Client: The target is a glutaredoxin domain-containing protein from a Thermoproteota archaeon.

Target sequence: MFLLVRSKEKESLEAIQLVRRKGLEVEILDAGDPSVAPYLVQEIGTAVTPTLVVGNYVLPGLNLIREFLESKISGGG

Starting minibinder sequence: SEMVFMVKVVLKNLENLIENDKNLSEDLRKAAEKLISILQKILESKDPREKLKEYKKELYEIAKKHFNSSSAYIQKIRRQILELVQQ

In silico complex, binder last:
């Protein structure tokens, strides 16, 4: 599970805070990092941030990320 | 519902694919646009589950036929569509 972000983007910072608040173990990857960006383009195929990748789900944008995490918390208690 | 959420996710990823992939083939672009149209009809329906049922075969055929790429993103979208139609 990883979260693709840009360090200066408010929605990316909000997504980081949201996953941390939920206590999830998430690898945070910066799309602007030269060492990471080529890998993410080939493996993910999108540079849209924030994007949460969980198994088969690619969840672009804070709204879908929040909806997913709130559904998981509701189901998991 | 979880099905409606999956439809929203697939829809957003298809929109992102069209907007951001400079190398998208015309065949795949047309397929993605068709999928977007269908998924929007499902979301706008009074009964999205029945509407999905009407379109299951067409969604399956489009994903199987056109979403065959070495791109990890396109393969993830393909898989999400296939999961959606099996729900």
């Amino acid at each position: 599970m990883f979260l693709l972000v840009r360090s200066k983007e408010k929605e990316s910072l909000e997504a980081i805070q949201l996953v941390r608040r939920k206590g999830l173990e998430v690898e945070i990857l910066d799309a602007g990092d030269p060492s990471v960006a080529p890998y993410l383009v080939q493996e993910i195929g999108t540079a849209v941030t924030p994007t949460l990748v969980v198994g088969n789900y690619v969840l672009p944008g804070l709204n879908l990320i929040r909806e997913f995490l709130e559904s998981k918390i509701s189901g998991g208690g | 519902s979880e099905m409606v959420f999956m439809v929203k996710v697939v829809l957003k990823n298809l929109e992102n694919l069209i907007e951001n992939d400079k190398n998208l083939s015309e065949d795949l672009r047309k397929a993605a646009e068709k999928l977007i149209s269908i998924l929007q009809k499902i979301l706008e329906s009074k009964d999205p589950r029945e509407k999905l049922k009407e379109y299951k075969k067409e969604l399956y055929e489009i994903a199987k036929k056109h979403f065959n790429s070495s791109s990890a993103y396109i393969q993830k979208i393909r898989r999400q569509i296939l999961e959606l139609v099996q729900q």

Consultant: All structures here are computed, and every effect on binding is a prediction drawn from them, not a measurement.

Client: The first trial is N20Y, in the binder's first helix, where Asn20 only grazes the target's Val48. What happens?

Consultant: The modelled interaction gets stronger. Tyr20 rests against Val48, and its ring probably covers that nonpolar loop residue better than a short amide can. The gain comes even though binder residues Asn16, Ala72 and Lys76 loosen their packing. This design becomes the baseline.

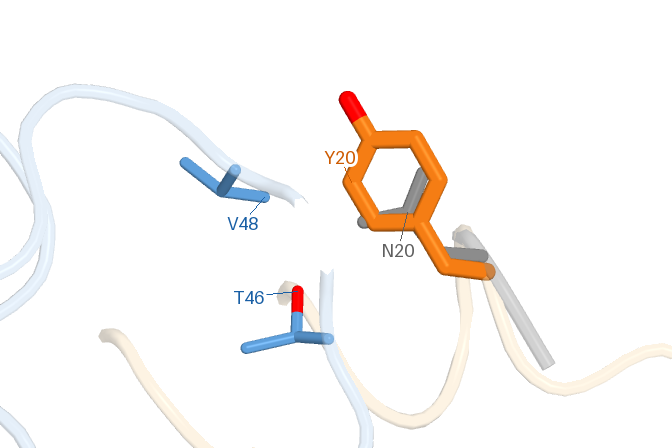
N20Y beside target Thr46 and Val48, with the old side chain gray, the new one orange and target residues blue. The close-ups each come from a single predicted structure, whose polar contacts are dashed; the description keeps to bonds found in a majority of the models.

Client: What about R79E, in the binder's fourth helix? Arg79 just brushes the target's Asn56.

Consultant: The modelled interaction is essentially unchanged, so the baseline stays. Glu79 makes no lasting contact with the target. Reversing the charge apparently matters little at a position so loosely engaged.

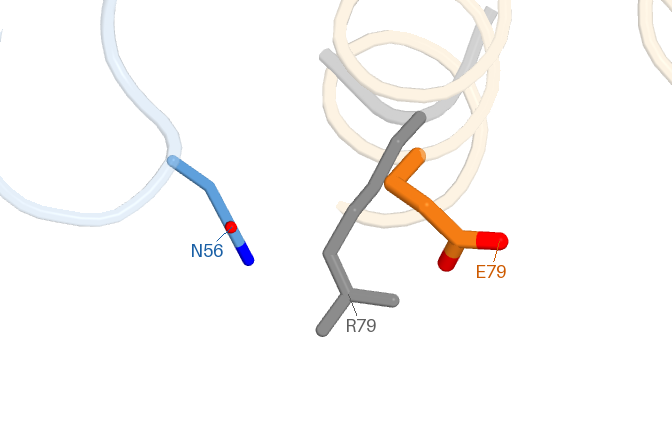
R79E with the target's Asn56.

Client: The next trial pairs F5L with K76Q. In the first helix, Phe5 lies against the target's Leu59, Leu64, Glu67 and Phe68. In the fourth, Lys76 lightly touches target Glu43, Asn56 and Val58.

Consultant: Together they are computed to be unfavorable, and neither is kept. Leu5 still meets Glu67 and Phe68 but no longer reaches the two leucines, while Gln76 settles against Val58. Poorer coverage of the hydrophobic patch could be responsible, as could losing a positive charge near Glu43. This trial cannot separate them.

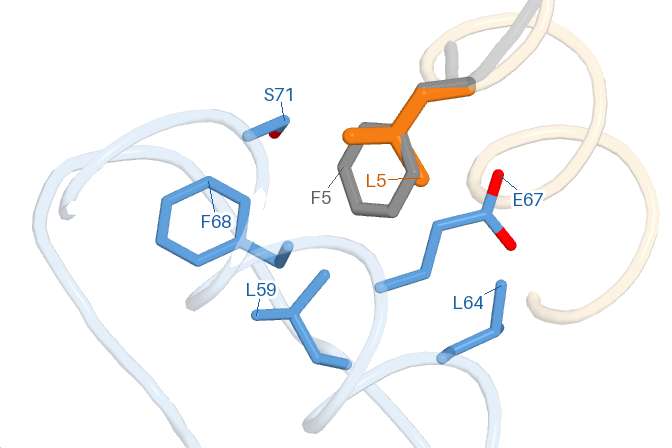
F5L with target Leu59, Leu64, Glu67, Phe68 and Ser71.

Client: And Y73M? Tyr73, in the binder's fourth helix, leans on the target's Ile44, Gly45 and Val58.

Consultant: It is computed to be about neutral, and Tyr73 stays. Met73 keeps those partners and adds target Thr46, while binder Asn16 and Lys76 regain their packing on Val48 and Val58. A sizable, flexible nonpolar chain seems able to stand in for the ring, though the added contacts bring no clear benefit.

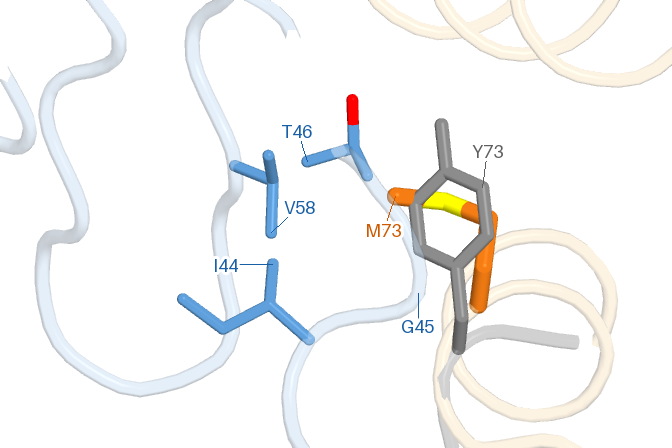
Y73M with target Ile44, Gly45, Thr46 and Val58.

Client: Further along that helix, Glu83 hydrogen-bonds to the target's Tyr57. How does E83D fare?

Consultant: The modelled interaction holds about level, and the baseline stands. Asp83, shorter by a methylene, has no persistent target contact. That suggests the hydrogen bond contributes little, as often happens when water can satisfy both partners.

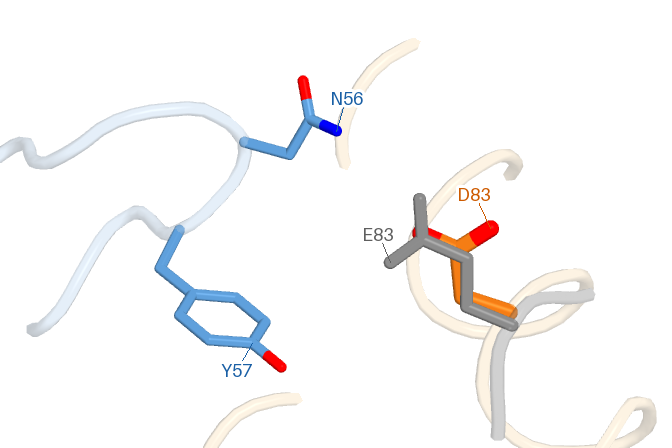
E83D with target Asn56 and Tyr57.

Client: What does R79K do to the binder, given Arg79's faint contact with the target's Asn56?

Consultant: It makes no real difference to the modelled interaction and is not adopted. Lys79 keeps the positive charge and lies more fully against Asn56. With arginine, glutamate and lysine all faring alike, charge does not appear decisive here.

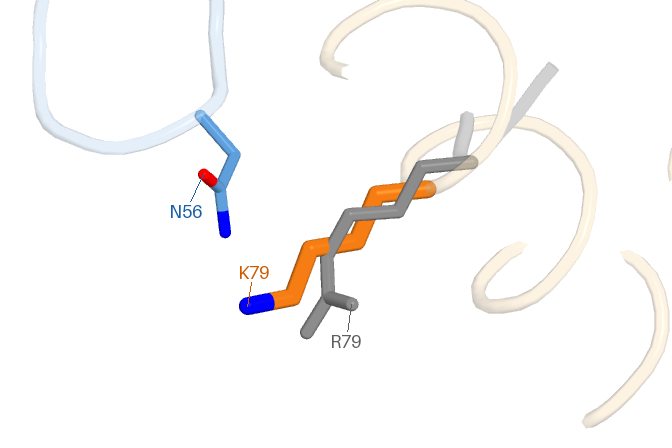
R79K with the target's Asn56.

Client: Now A72H and R79Y together, both in the fourth helix. Ala72 scarcely reaches the target's Gln42 and Glu43, and Arg79 still just brushes Asn56.

Consultant: This pair is computed to be favorable, and both substitutions enter the baseline. His72 fits against Gln42 and Glu43 and hydrogen-bonds to Glu43, whereas Tyr79 only skims Asn56. Binder Lys76 also forms a salt bridge with Glu43, and binder Tyr20 picks up target Thr46. Histidine offers reach and a hydrogen-bond donor that alanine's side chain lacks, which is a plausible explanation, but neither substitution is tested alone.

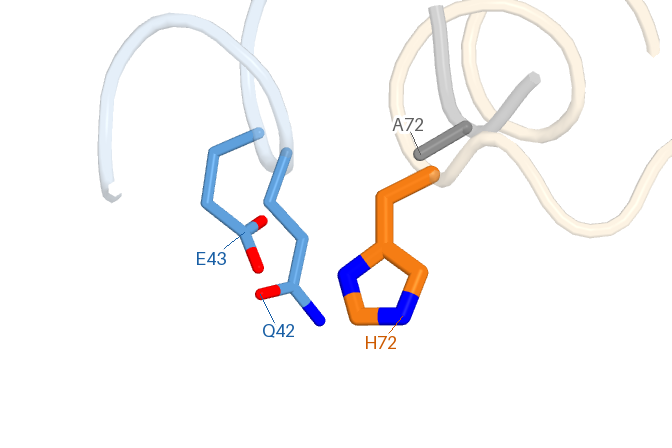
A72H with target Gln42 and Glu43.

Client: In the binder's first helix, Lys12 lies across the target's Pro60 and Leu64. What comes of K12F?

Consultant: The modelled interaction gets much weaker, and Lys12 is retained. No reliable bound arrangement emerges, so there are no new contacts to interpret. Although those target residues are nonpolar, a broad, rigid ring may not fit where a slender, flexible chain does.

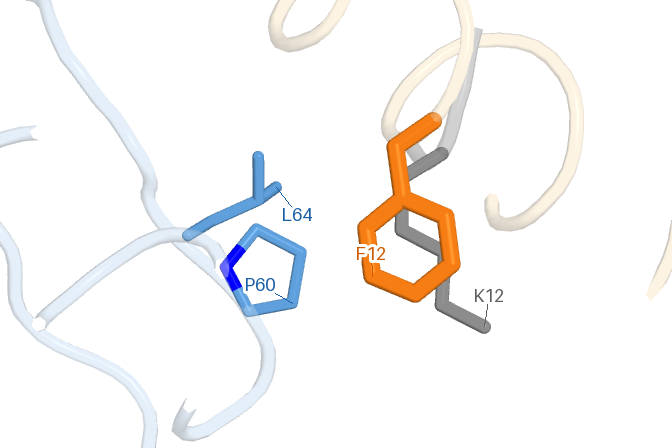
K12F with target Pro60 and Leu64.

Client: F5Y adds a hydroxyl to the binder ring that contacts target Leu59, Leu64, Glu67 and Phe68. What is the prediction?

Consultant: It is computed to be strongly unfavorable and is dropped. The binder shifts on the target, leaving Tyr5 without a stable contact. The baseline's salt bridge from binder Glu2 to target Lys72 disappears, as does the hydrogen bond from binder Lys76 to the backbone of target Gly55. The largely hydrophobic site probably lacks room or a partner for the hydroxyl.

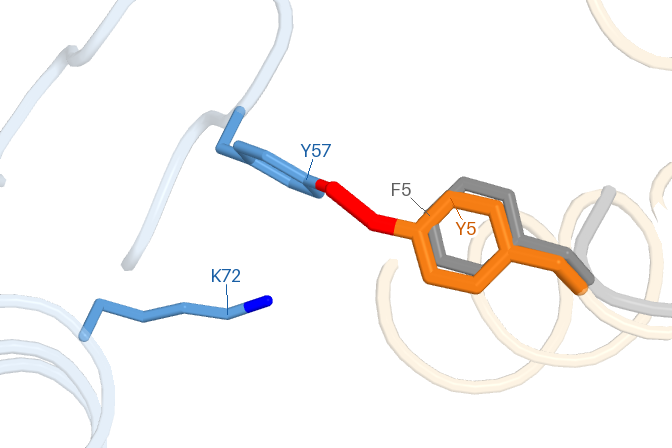
F5Y with target Tyr57 and Lys72, the old binder laid onto the new pose.

Client: How about K12Q, replacing the binder lysine that rests on target Pro60 and Leu64?

Consultant: There is little change in the modelled interaction, so the baseline remains. Gln12 covers the same residues, and binder Lys76 gains packing on target Val58. The positive charge looks dispensable. Set beside phenylalanine, this suggests that the position suits an unbranched stretch of methylenes with a polar tip.

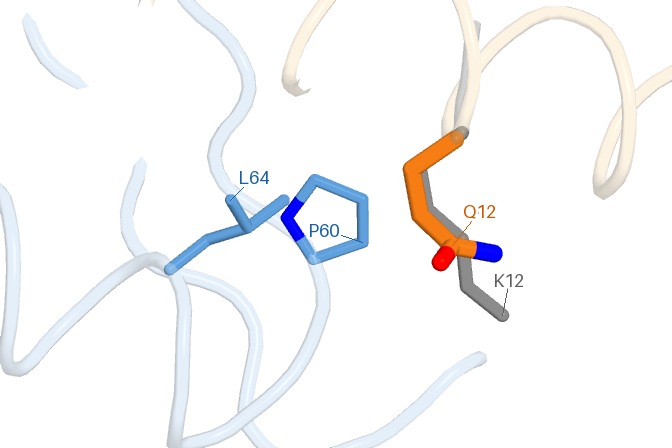
K12Q with target Pro60 and Leu64.

Client: And F5N, at the binder phenylalanine facing target Leu59, Leu64, Glu67 and Phe68?

Consultant: Here the modelled interaction gets far weaker, and Phe5 stays. The variant has no dependable placement on the target. A small polar amide would probably leave the hydrophobic patch poorly covered and be costly to bury.

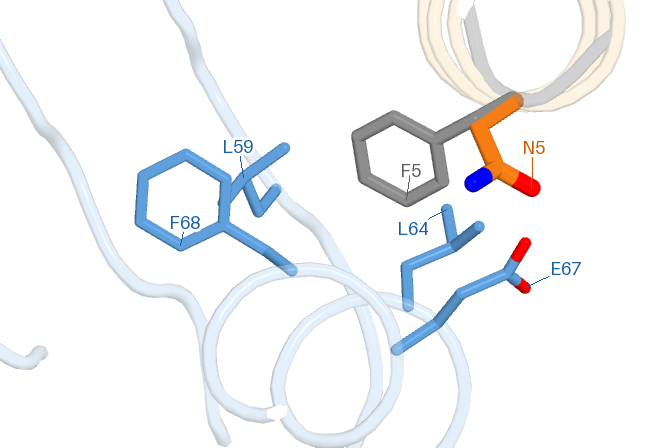
F5N with target Leu59, Leu64, Glu67 and Phe68, the variant laid onto the earlier design's pose.

Client: Another trial combines E2P and E83L, near opposite ends of the binder chain. Glu2 has its salt bridge to target Lys72, and Glu83 its hydrogen bond to target Tyr57.

Consultant: The combination is computed to be unfavorable and is set aside. Pro2 has no sustained target contact, Leu83 hardly meets Tyr57, and binder Lys76 loses its bond to the Gly55 backbone. Since E83D gives up the Tyr57 bond at little predicted cost, the missing salt bridge is a reasonable suspect. Still, proline's effect on the helix or leucine itself could matter.

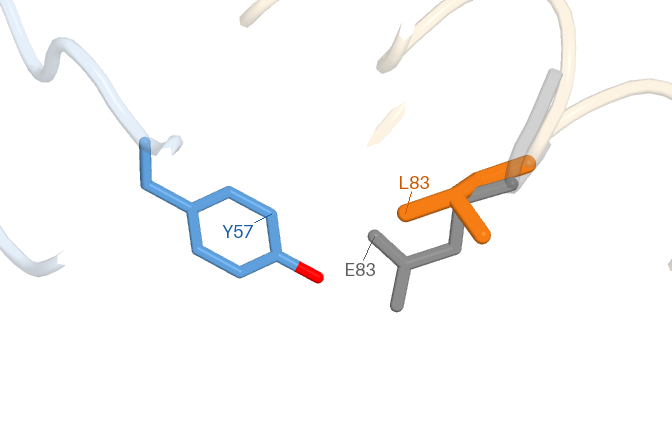
E83L with the target's Tyr57.

Client: What if F5L comes with M6Q? Phe5 covers the target's Leu59, Leu64, Glu67 and Phe68, and its neighbor Met6 only grazes target Tyr57.

Consultant: The modelled interaction comes out about the same, and neither is carried forward. Leu5 again keeps Glu67 and Phe68 while losing the leucines. Gln6 hydrogen-bonds to Tyr57, and binder Glu2 adds packing against target Lys72. Those gains may offset a loss at position 5, or leucine may simply be tolerable, with K76Q behind the earlier decline. The data allow either reading.

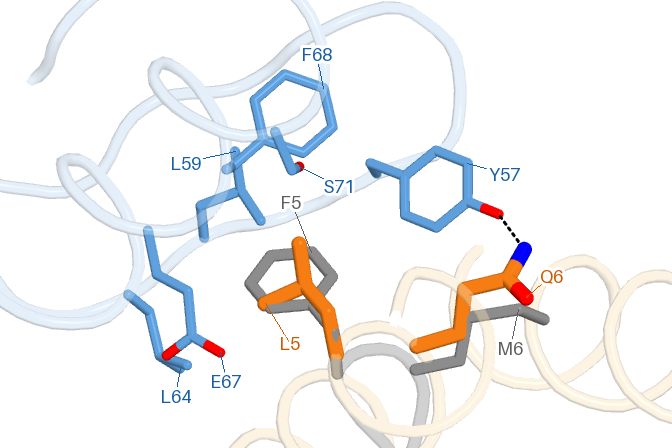
F5L and M6Q with target Tyr57, Leu59, Leu64, Glu67, Phe68 and Ser71.

Client: Y73H changes the binder ring that sits on target Ile44, Gly45 and Val58. How does it compare?

Consultant: The modelled interaction gets weaker, so Tyr73 is kept. His73 retains Ile44 and Gly45 and hydrogen-bonds to the backbone of target Gln42, but loses Val58. Binder Asn16 gains a hydrogen bond and packing with target Thr46. Meanwhile, binder His72 comes off Gln42, and Lys76 loses both its Glu43 salt bridge and its packing on Asn56. Because methionine reaches Val58 and is tolerated, nonpolar coverage seems more useful here than new hydrogen bonds.

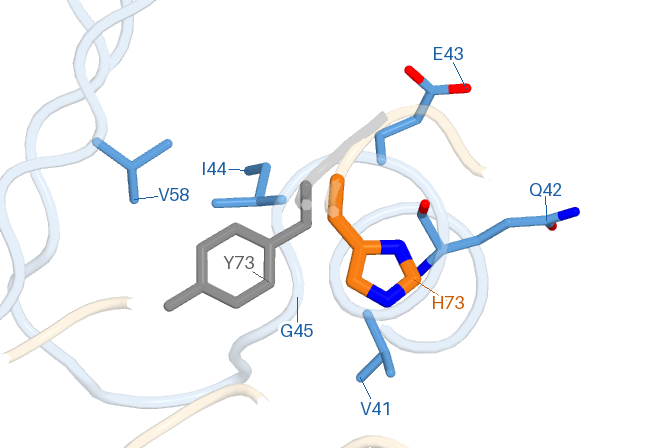
Y73H with target Val41, Gln42, Glu43, Ile44, Gly45 and Val58.

Client: In the binder's fourth helix, Gln80 hydrogen-bonds to the backbone of target Asn56 and lies against Tyr57. What is the result of Q80M?

Consultant: The substitution is computed to be favorable and joins the baseline. Met80 gives up the hydrogen bond but stays on Tyr57. Binder Met6 and Tyr79 now close in on that ring too, and Lys76 packs against target Val58. Methionine likely completes a nonpolar cluster around Tyr57 that is worth more than the lost bond.

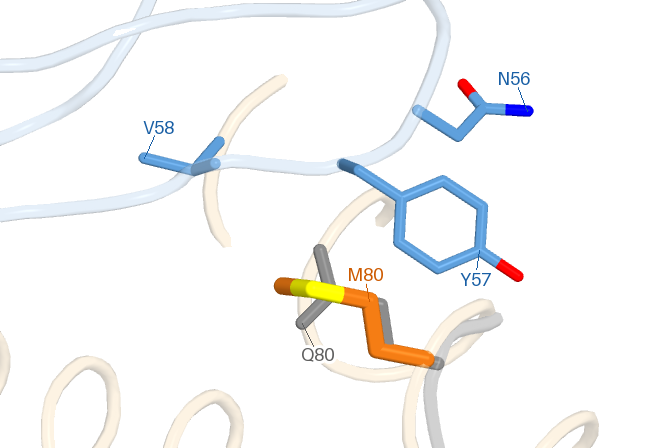
Q80M with target Asn56, Tyr57 and Val58.

Client: Then K8Y with Y73N. Lys8, in the binder's first helix, forms a salt bridge with target Glu67, and Tyr73 rests on target Ile44, Gly45 and Val58.

Consultant: With both, the modelled interaction gets much weaker, and the baseline is unchanged. No trustworthy complex is predicted. Tyr8 cannot supply the charge for the salt bridge, and Asn73 is probably too short and polar to cover the nonpolar surface. The latter fits the histidine result, but either substitution or both could be responsible.

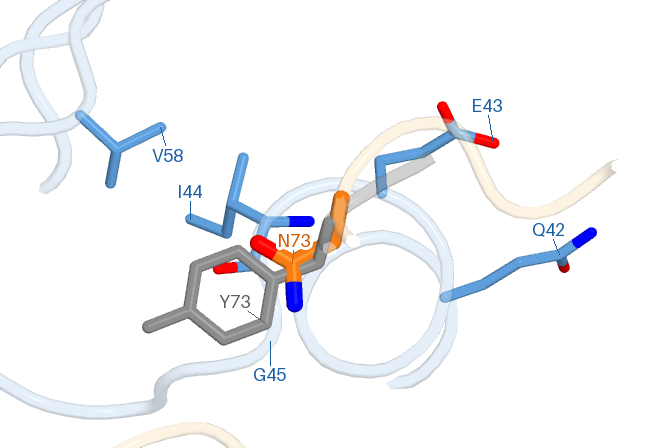
Y73N with target Gln42, Glu43, Ile44, Gly45 and Val58.

Client: Asn13, in the binder's first helix, hydrogen-bonds to the backbone of target Val58 and nestles against Val58 and Pro60. What about N13E?

Consultant: It is computed to be highly unfavorable, so Asn13 remains. The binder's position on the target becomes uncertain. Asparagine's amide can donate a hydrogen bond to a backbone carbonyl, which charged glutamate cannot. The longer side chain may also force a charge into a snug spot along the target strand.

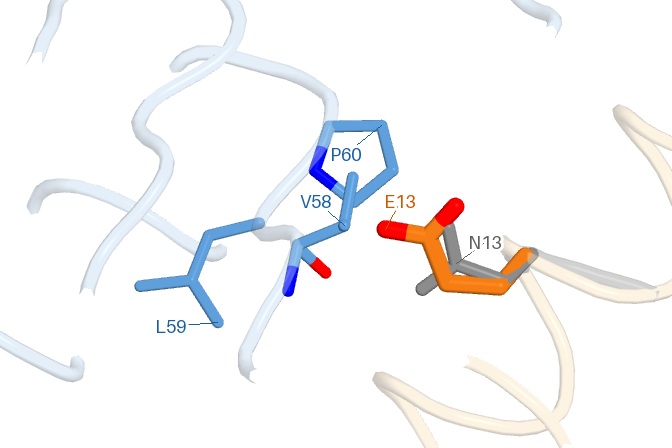
N13E with target Val58, Leu59 and Pro60, the variant laid onto the earlier design's pose.

Client: Which design is best overall?

Consultant: The one carrying N20Y, A72H, R79Y and Q80M. Its modelled interaction is far stronger than the starting design's, and its interface is predicted with confidence.

Final sequence: SEMVFMVKVVLKNLENLIEYDKNLSEDLRKAAEKLISILQKILESKDPREKLKEYKKELYEIAKKHFNSSSHYIQKIRYMILELVQQ

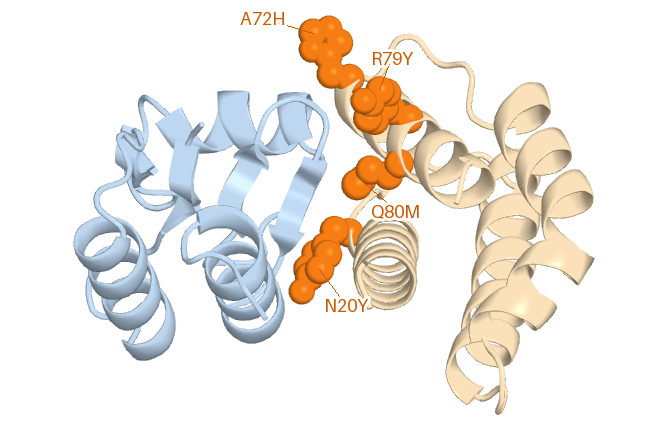
The final complex, with the target pale blue, the binder pale orange and side chains that differ from the start as orange spheres.

Client: So what does this target want from a binder?

Consultant: On the binder's first helix, the predictions favor Phe5 and Val9 over the target's hydrophobic patch around Leu59 and Leu64, with Asn13 bonded to the Val58 backbone. Leucine at position 5 holds level only in the design that also has Gln6. Position 12 suits a slender lysine or glutamine, and Tyr20 usefully covers target Val48. Binder Glu2 and Lys8 pair with target Lys72 and Glu67, though their individual value is untested.

On the fourth helix, the predictions favor tyrosine or methionine at 73 to span target Ile44 and Val58, and methionine at 80 beside target Tyr57, supported by binder Met6. His72, bonded to target Glu43, and Tyr79 help as a pair, while binder Lys76 bonds to the target's Gly55 backbone. Position 79 accepts varied side chains, and 83 accepts either acidic one.

They argue against tyrosine or asparagine at binder position 5, phenylalanine at 12, glutamate at 13, and smaller polar residues at 73. Overall, they favor well-fitted nonpolar coverage with the Asn13 backbone bond preserved, and an extra hydrogen bond is no guarantee of a stronger predicted interaction.